# A nanobody against a JAB domain protein

A phenylalanine sits at the end of a helix on the target, a JAB domain-containing protein from Sphingobium, and offers its ring to a binder. Beside it runs a loop bearing a methionine and a proline, which leads into a strand. The binder is a nanobody, which approaches this surface with its loops CDR1, CDR2 and CDR3 and part of its framework.

Target sequence: MVSPKWSGLGWPESGEHGQIWRMACLDHSWRKSTHEDATTLYFDGDFMPIGSRRFAGKEDGVSPDWSLVMGDMLVFGARFLILQHNHPSGDPSPSMSDIVVTRSLCAMLRPLRLKLIDHVIWAGDRHYSFRANGLM

Starting nanobody: QVQLQESGGGLVQPGGSLRLSCAASGSISSIDSLGWYRQPPGKQREWVATILDTGIKSYADSVKGRFAISRDNAKNTVYLQMNDLKPEDTAVYYCNARRGRAESWGQGTQVTVSS

Backbone model:
Amino acid sequence: MVSPKWSGLGWPESGEHGQIWRMACLDHSWRKSTHEDATTLYFDGDFMPIGSRRFAGKEDGVSPDWSLVMGDMLVFGARFLILQHNHPSGDPSPSMSDIVVTRSLCAMLRPLRLKLIDHVIWAGDRHYSFRANGLM
Amino acid sequence: QVQLQESGGGLVQPGGSLRLSCAASGSISSIDSLGWYRQPPGKQREWVATILDTGIKSYADSVKGRFAISRDNAKNTVYLQMNDLKPEDTAVYYCNARRGRAESWGQGTQVTVSS
Repeated sequence: MVSPKWSGLGWPESGEHGQIWRMACLDHSWRKSTHEDATTLYFDGDFMPIGSRRFAGKEDGVSPDWSLVMGDMLVFGARFLILQHNHPSGDPSPSMSDIVVTRSLCAMLRPLRLKLIDHVIWAGDRHYSFRANGLM
Repeated sequence: QVQLQESGGGLVQPGGSLRLSCAASGSISSIDSLGWYRQPPGKQREWVATILDTGIKSYADSVKGRFAISRDNAKNTVYLQMNDLKPEDTAVYYCNARRGRAESWGQGTQVTVSS
């Protein structure tokens, strides 16, 4: 299988890409939640979705437990991860806390040769991709 | 290990619809990932759709907007509603389940889209 090139959520990219990532990120009924909730999506080495975990938050934030995320990656045999959460405010722009969390997770995964593919923020039908905007 | 059996395949004209069912031998409420794959004639098996235990659904680009995956935990069944079928959708369709690293496959059901 040709290694897919990450395009983000509908953003242009060169070469072959994993369209599964775009589909996985766009079809979430939880995006209508009144709280900030987060979901981790797990993918195997062939970029097939193999599991997920939901983290419930509050109106003003969600803080996933990274030890659970790392455990999930071991249990599922995952190589890749997508992090998603919603902003009930209707503004998909990342907060500083979102940026810090994303960078921290990338740094945690790197030595294990695991990869955060993207962090996507949803606000209704609008979204923000960290990878597409150069924040990872 | 859950055992899976697909049904609902058949011959259909272009533009038609079919609903595939995948019956599981045990509870699907503890399964992390349920999905549909297909193998077109002379080609490798390709992913079609997945529904995760969180309810998150994902689809291959070739079927987005035409196919819908769903699950009924009370009946231990996964469905694939296929609308606006095209000749390119002709394949053997397989149901797949994953729990952690364990994976189960059904035997497949033939779908043929031909005028």

Every structure here, and every gain, loss or lack of change, is estimated by computation rather than measured. Residues are numbered sequentially along each chain, not by an antibody scheme. Each variant is built on the working design, the best so far, and compared with it.

## CDR2 and the target's strand

The binder's D53, in CDR2, only grazes the target's S52, so what does D53H do? The variant ranks worse, and its position on the target becomes uncertain. So faint a contact does not explain the loss; perhaps the aspartate helps shape the loop. D53 stays.

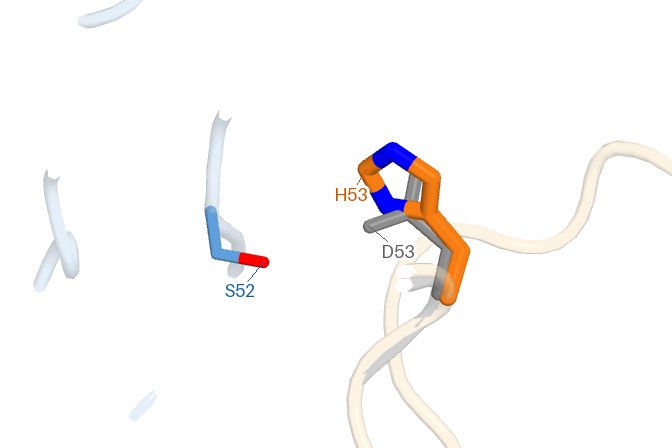
D53H near the target's S52, with the old side chain gray, the new one orange and target residues blue. The close-ups each come from a single predicted structure, whose polar contacts are dashed; the text counts only contacts that most of the models share.

The binder's L52 rests against the target's P49 and G51; what happens with L52F? Computed binding goes up. The ring keeps both partners and adds the target's L41, I50 and S52. Glycine has no side chain, so the strand at G51 plausibly leaves room for a broad, flat ring. The pose also shifts, loosening the binder's S33 from I50, Y37 from M48 and T50 from P49. L52F enters the working design.

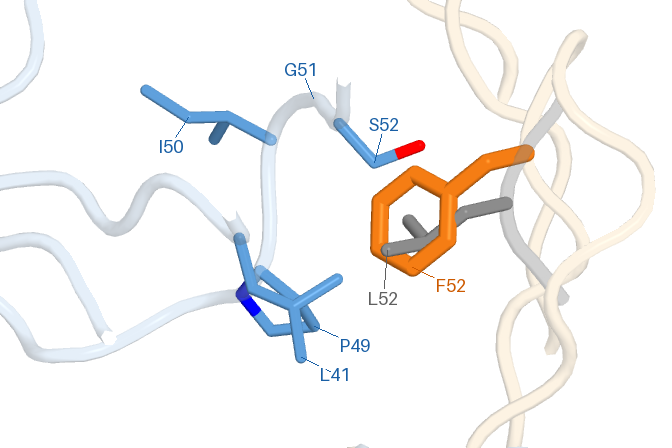
L52F with the target's L41, P49, I50, G51 and S52.

## The helix end and the neighboring strand

In CDR3, the binder's R98 lies along the target's I50 and hydrogen-bonds to the backbone of F76. How does R98S fare? It ranks far worse, with no reliable placement on the target. Serine is probably too short to supply either the packing or the hydrogen bond.

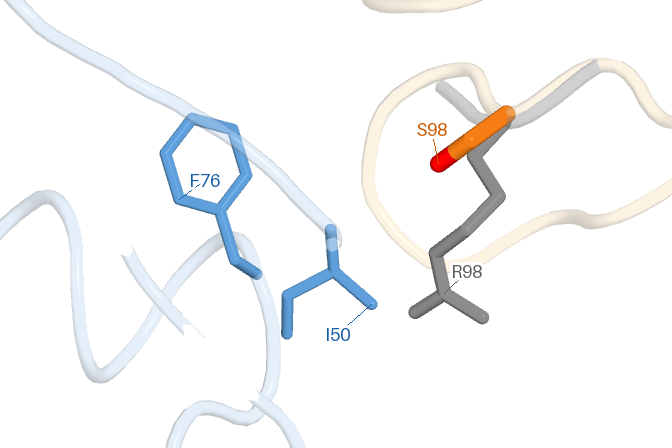
R98S with the target's I50 and F76.

What about D32L, in CDR1, where the binder's aspartate leans against the target's F76? The modelled interface deteriorates sharply, and no convincing complex emerges. Leucine might seem a natural partner for an aromatic ring, so the contact alone does not explain this. The aspartate's charge or its effect on loop shape may matter.

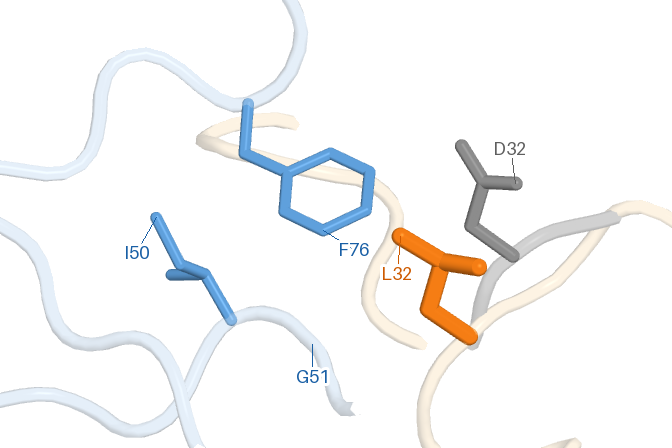
D32L with the target's I50, G51 and F76.

The binder's T54 hydrogen-bonds to the target's S52 and touches S52 and R53, while its R101 bonds to the backbone of L74 and meets G77. What comes of T54Q/R101V? The pair underperforms badly in silico and leaves the pose in doubt. Valine's side chain cannot hydrogen-bond, and glutamine may overreach the serine, but this variant cannot apportion the loss.

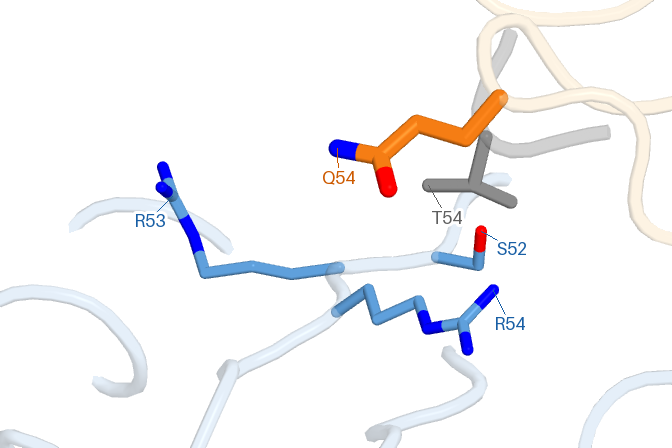
T54Q, from the paired variant, with the target's S52, R53 and R54.

Back at the binder's R98, with its contacts to the target's I50 and F76, what does R98Y bring? Computed binding falls steeply, and the nanobody has no dependable position. Tyrosine offers bulk and a hydrogen-bond donor, but it is rigid and uncharged, which suggests that size alone cannot substitute for arginine.

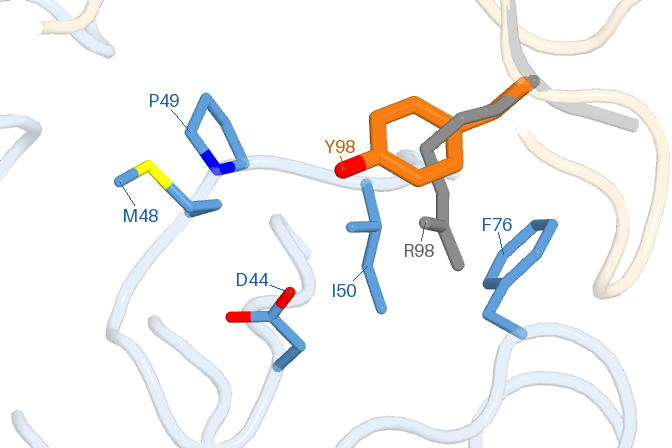
R98Y with the target's D44, M48, P49, I50 and F76.

The binder's F52 covers the target's L41 and the stretch from P49 to S52. What follows when F52Y adds a hydroxyl? The variant ranks far worse and cannot be placed with confidence. The ring probably fits closely, in a spot where a polar tip finds either no room or no partner. The working design keeps F52.

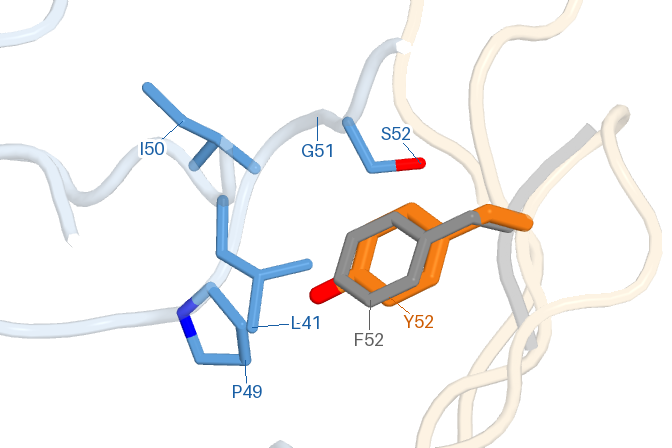
F52Y with the target's L41, P49, I50, G51 and S52.

## The margins of the site

The binder's K57, in CDR2, brushes the target's C25, L26 and D27; how does K57I compare? The modelled interface deteriorates greatly, and the docking is uncertain. These light contacts say little about why. Lysine may provide a loose attraction to the acidic D27, which isoleucine cannot.

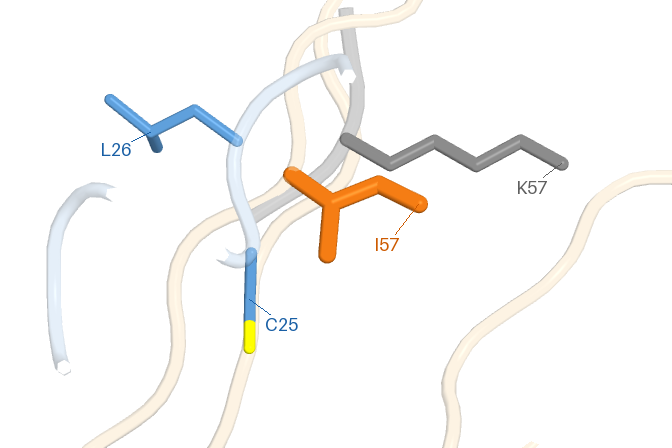
K57I near the target's C25 and L26.

In CDR3, the binder's G100 makes only glancing contact with the target's V75 and F76. What does a side chain do here, in G100I? Computed binding drops a long way, with no trustworthy pose. Isoleucine could crowd the helix, or the loop may need a backbone bend that glycine makes most easily.

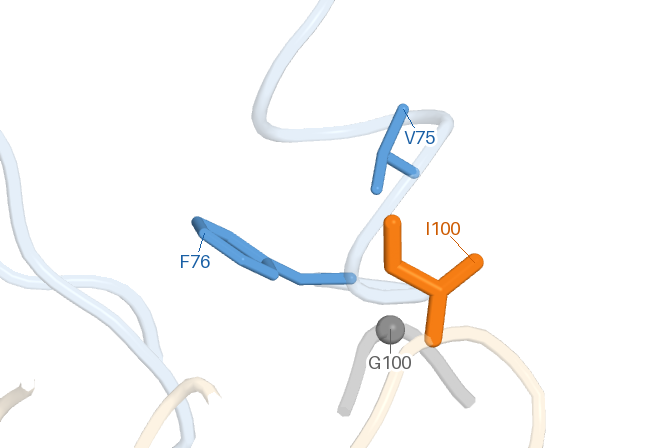
G100I beside the target's V75 and F76.

And R101S, at the binder arginine that bonds to the target's L74 backbone and lies against G77? This variant underperforms heavily in silico, its placement unresolved. Backbone carbonyls at the end of a helix welcome a positive hydrogen-bond donor, and serine probably cannot reach them. Losing this arginine is costly even with T54 intact.

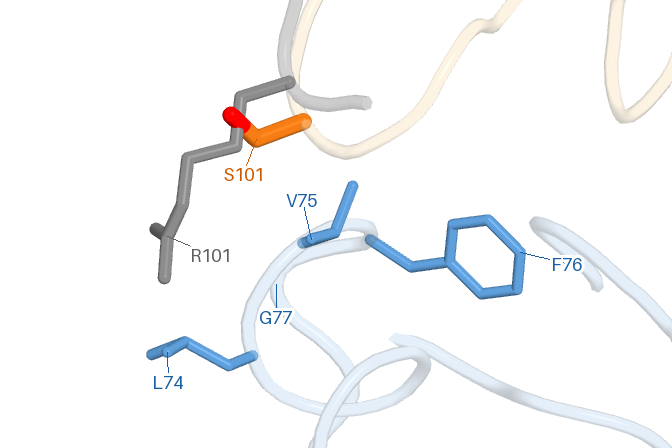
R101S with the target's L74, V75, F76 and G77.

What if the binder's G100, just skimming the target's V75 and F76, gains only a methyl group through G100A? It ranks far worse, again without a credible complex. Since small and large side chains both lose ground, the likely requirement is glycine itself, for its flexibility or its lack of bulk. G100 stays.

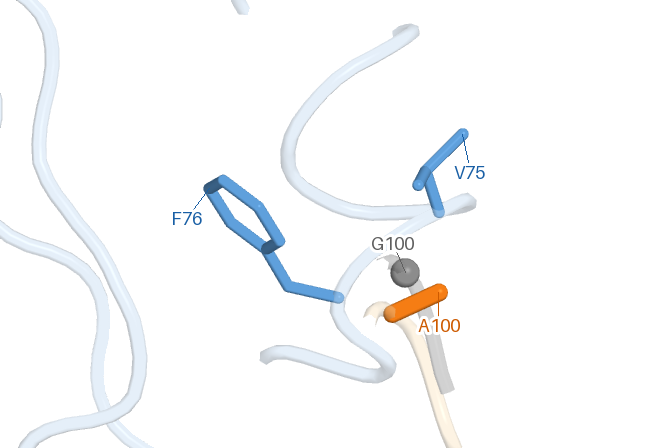
G100A beside the target's V75 and F76.

## Along CDR2 and across to the arginine at 98

The binder's T54 hydrogen-bonds to the target's S52 and sits against R53; what is the effect of T54W? Computed binding goes down sharply, and the pose is unreliable. Tryptophan removes the hydroxyl and adds a large ring, whereas this part of the strand seems to suit a small polar partner.

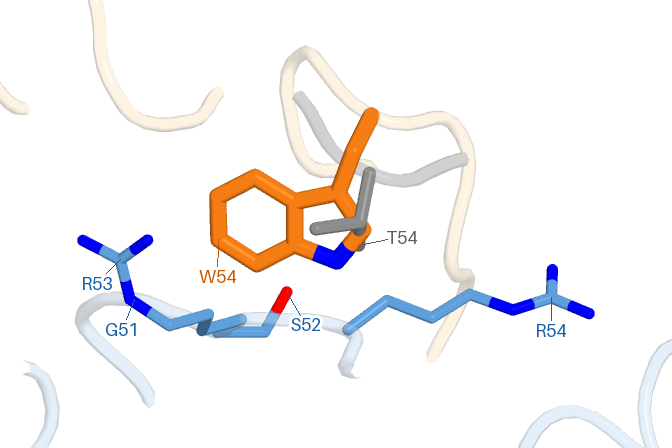
T54W with the target's G51, S52, R53 and R54.

In the working design, the binder's I56 nestles against the target's D27 and T39. How does the polar replacement I56N perform? The modelled interface deteriorates severely, leaving no firm arrangement. Although both neighbors are polar, the contact probably depends on isoleucine's branched hydrocarbon surface, which asparagine lacks.

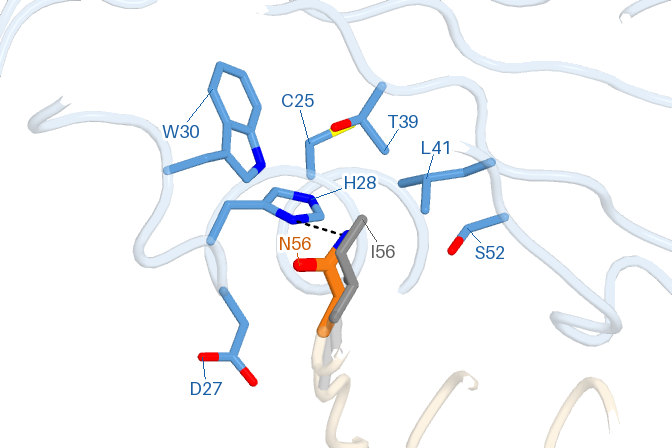
I56N amid target residues including D27, T39 and L41.

The binder's T50 now has only a faint contact with the target's P49, so what does T50G change? The variant ranks far worse, and where it would sit is unclear. The contact hardly accounts for that. Threonine favors strand structure, and glycine may loosen the base of CDR2.

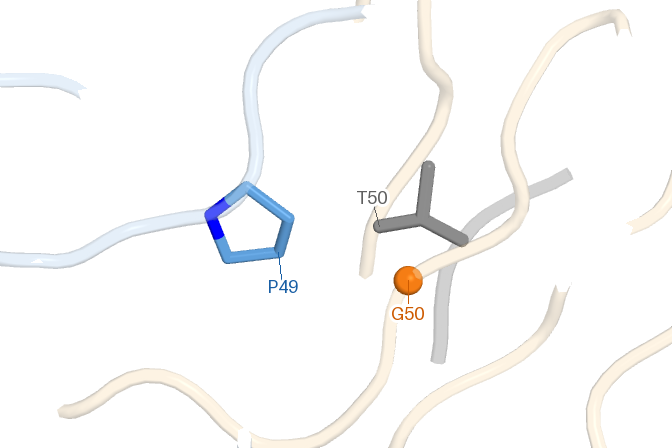
T50G near the target's P49.

The binder's F52 spans the target's L41 and P49 through S52, and its I56 meets D27 and T39. What happens when F52H/I56L changes both? In silico the pair underperforms by a wide margin and yields no convincing pose. Histidine is smaller and more polar than phenylalanine, and leucine branches differently from isoleucine. Either or both could be responsible.

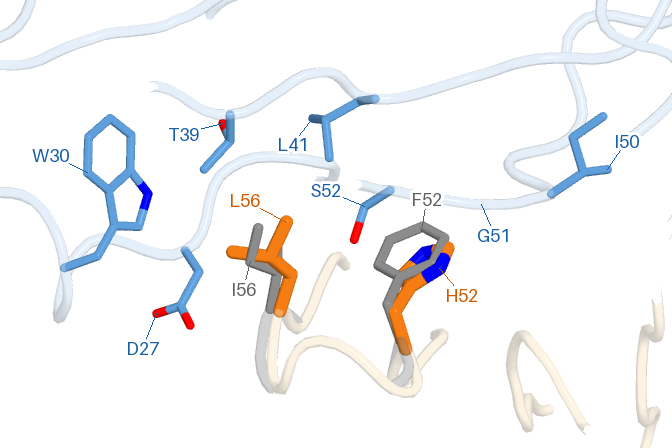
F52H/I56L amid target residues including D27, T39, L41, I50, G51 and S52.

How does R98Q do, with a flexible, neutral side chain where the binder's arginine meets the target's I50 and the F76 backbone? Computed binding falls far, and the placement is doubtful. Serine, tyrosine and glutamine all rank well below arginine, which points to a need for its combination of reach and positive charge. The working design still carries only L52F.

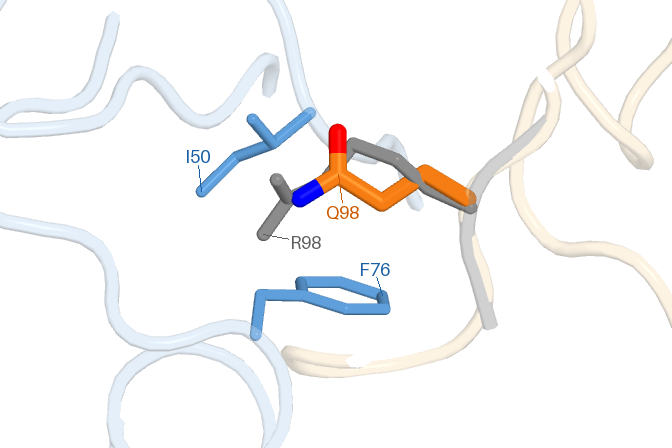
R98Q with the target's I50 and F76.

## The target's loop from F43 to P49

The binder's S33, in CDR1, is scarcely in contact with the target's I50, and its E103, in CDR3, has no lasting partner on the target. What does S33A/E103Q do? The modelled interface improves. A33 settles against I50, while Q103 still makes no consistent contact. The binder's Y37 regains the target's M48, and R98 trades its bond to the F76 backbone for a salt bridge with the target's D44.

Alanine plausibly suits the nonpolar I50, and removing a negative charge from CDR3 may free R98 to pair with D44. Neither replacement is tested alone, so the credit cannot be divided. Both join the working design.

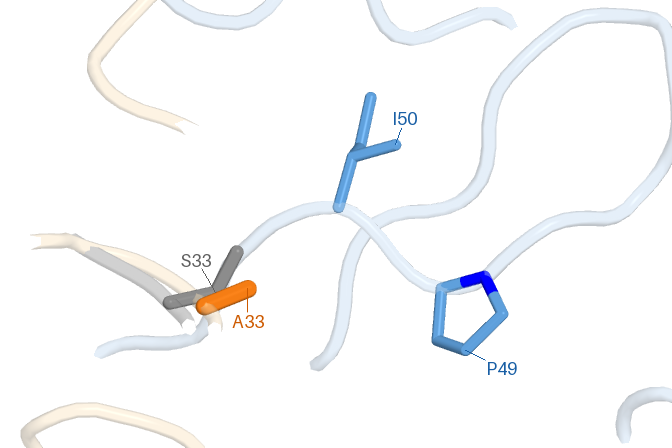
S33A, from the paired variant, with the target's P49 and I50.

The binder's S58, in CDR2, hydrogen-bonds to the backbone of the target's M23; what results from S58L? The variant ranks better. Leucine gives up that bond and tucks against the target's F43 and P49, and the binder's I56 picks up the target's R54. Meanwhile the binder's W47 leaves M48, F52 leaves L41, and T54 leaves R53. Covering the nonpolar patch probably outweighs these losses, and S58L is carried forward.

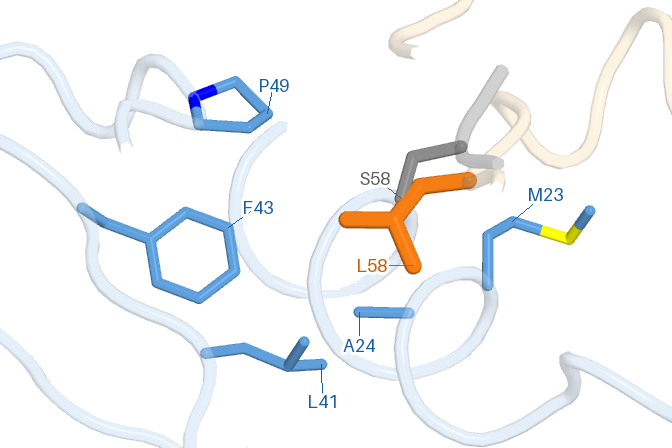
S58L with the target's M23, A24, L41, F43 and P49.

## The whole interface

The best design overall carries S33A/L52F/S58L/E103Q. It ranks far better than the starting nanobody, and its interface is predicted with confidence.

Final nanobody: QVQLQESGGGLVQPGGSLRLSCAASGSISSIDALGWYRQPPGKQREWVATIFDTGIKLYADSVKGRFAISRDNAKNTVYLQMNDLKPEDTAVYYCNARRGRAQSWGQGTQVTVSS

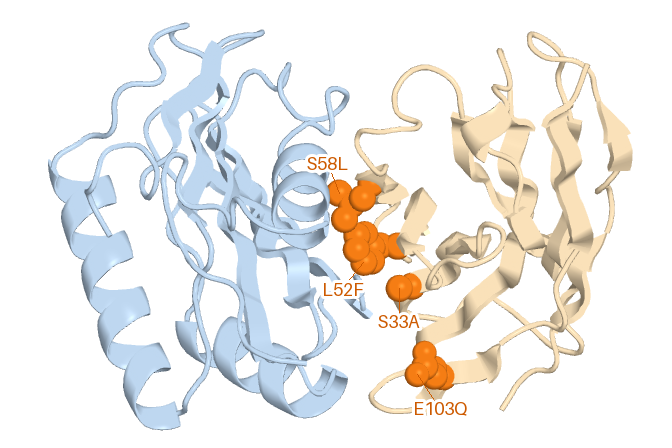
The final complex, with the target pale blue, the binder pale orange and the side chains that differ from the start as orange spheres.

The predictions favor a nonpolar center over the target's M48 to G51. That means phenylalanine at binder position 52, lying across P49 to S52, and leucine at 58, against F43 and P49. Alanine at 33 meets I50, though its benefit is seen only together with Q103. Isoleucine at 56 covers T39, L41 and R54. The binder's T50 and W47 also rest on P49, and its Y37 and W105 on M48.

Around this center, the predictions favor specific polar partners: a small hydroxyl at binder position 54 for the target's S52, arginine at 98 for D44 and I50, and arginine at 101 for the L74 backbone. They also favor keeping the binder's D32 beside the target's F76.

They disfavor a hydroxyl on the ring at 52, a bulky ring at 54, a polar side chain at 56, neutral substitutes for either arginine and added bulk at 100. They also warn against treating a light contact as a free position, since replacing the binder's T50, D53, K57 or G100 lowers computed binding in every variant tried.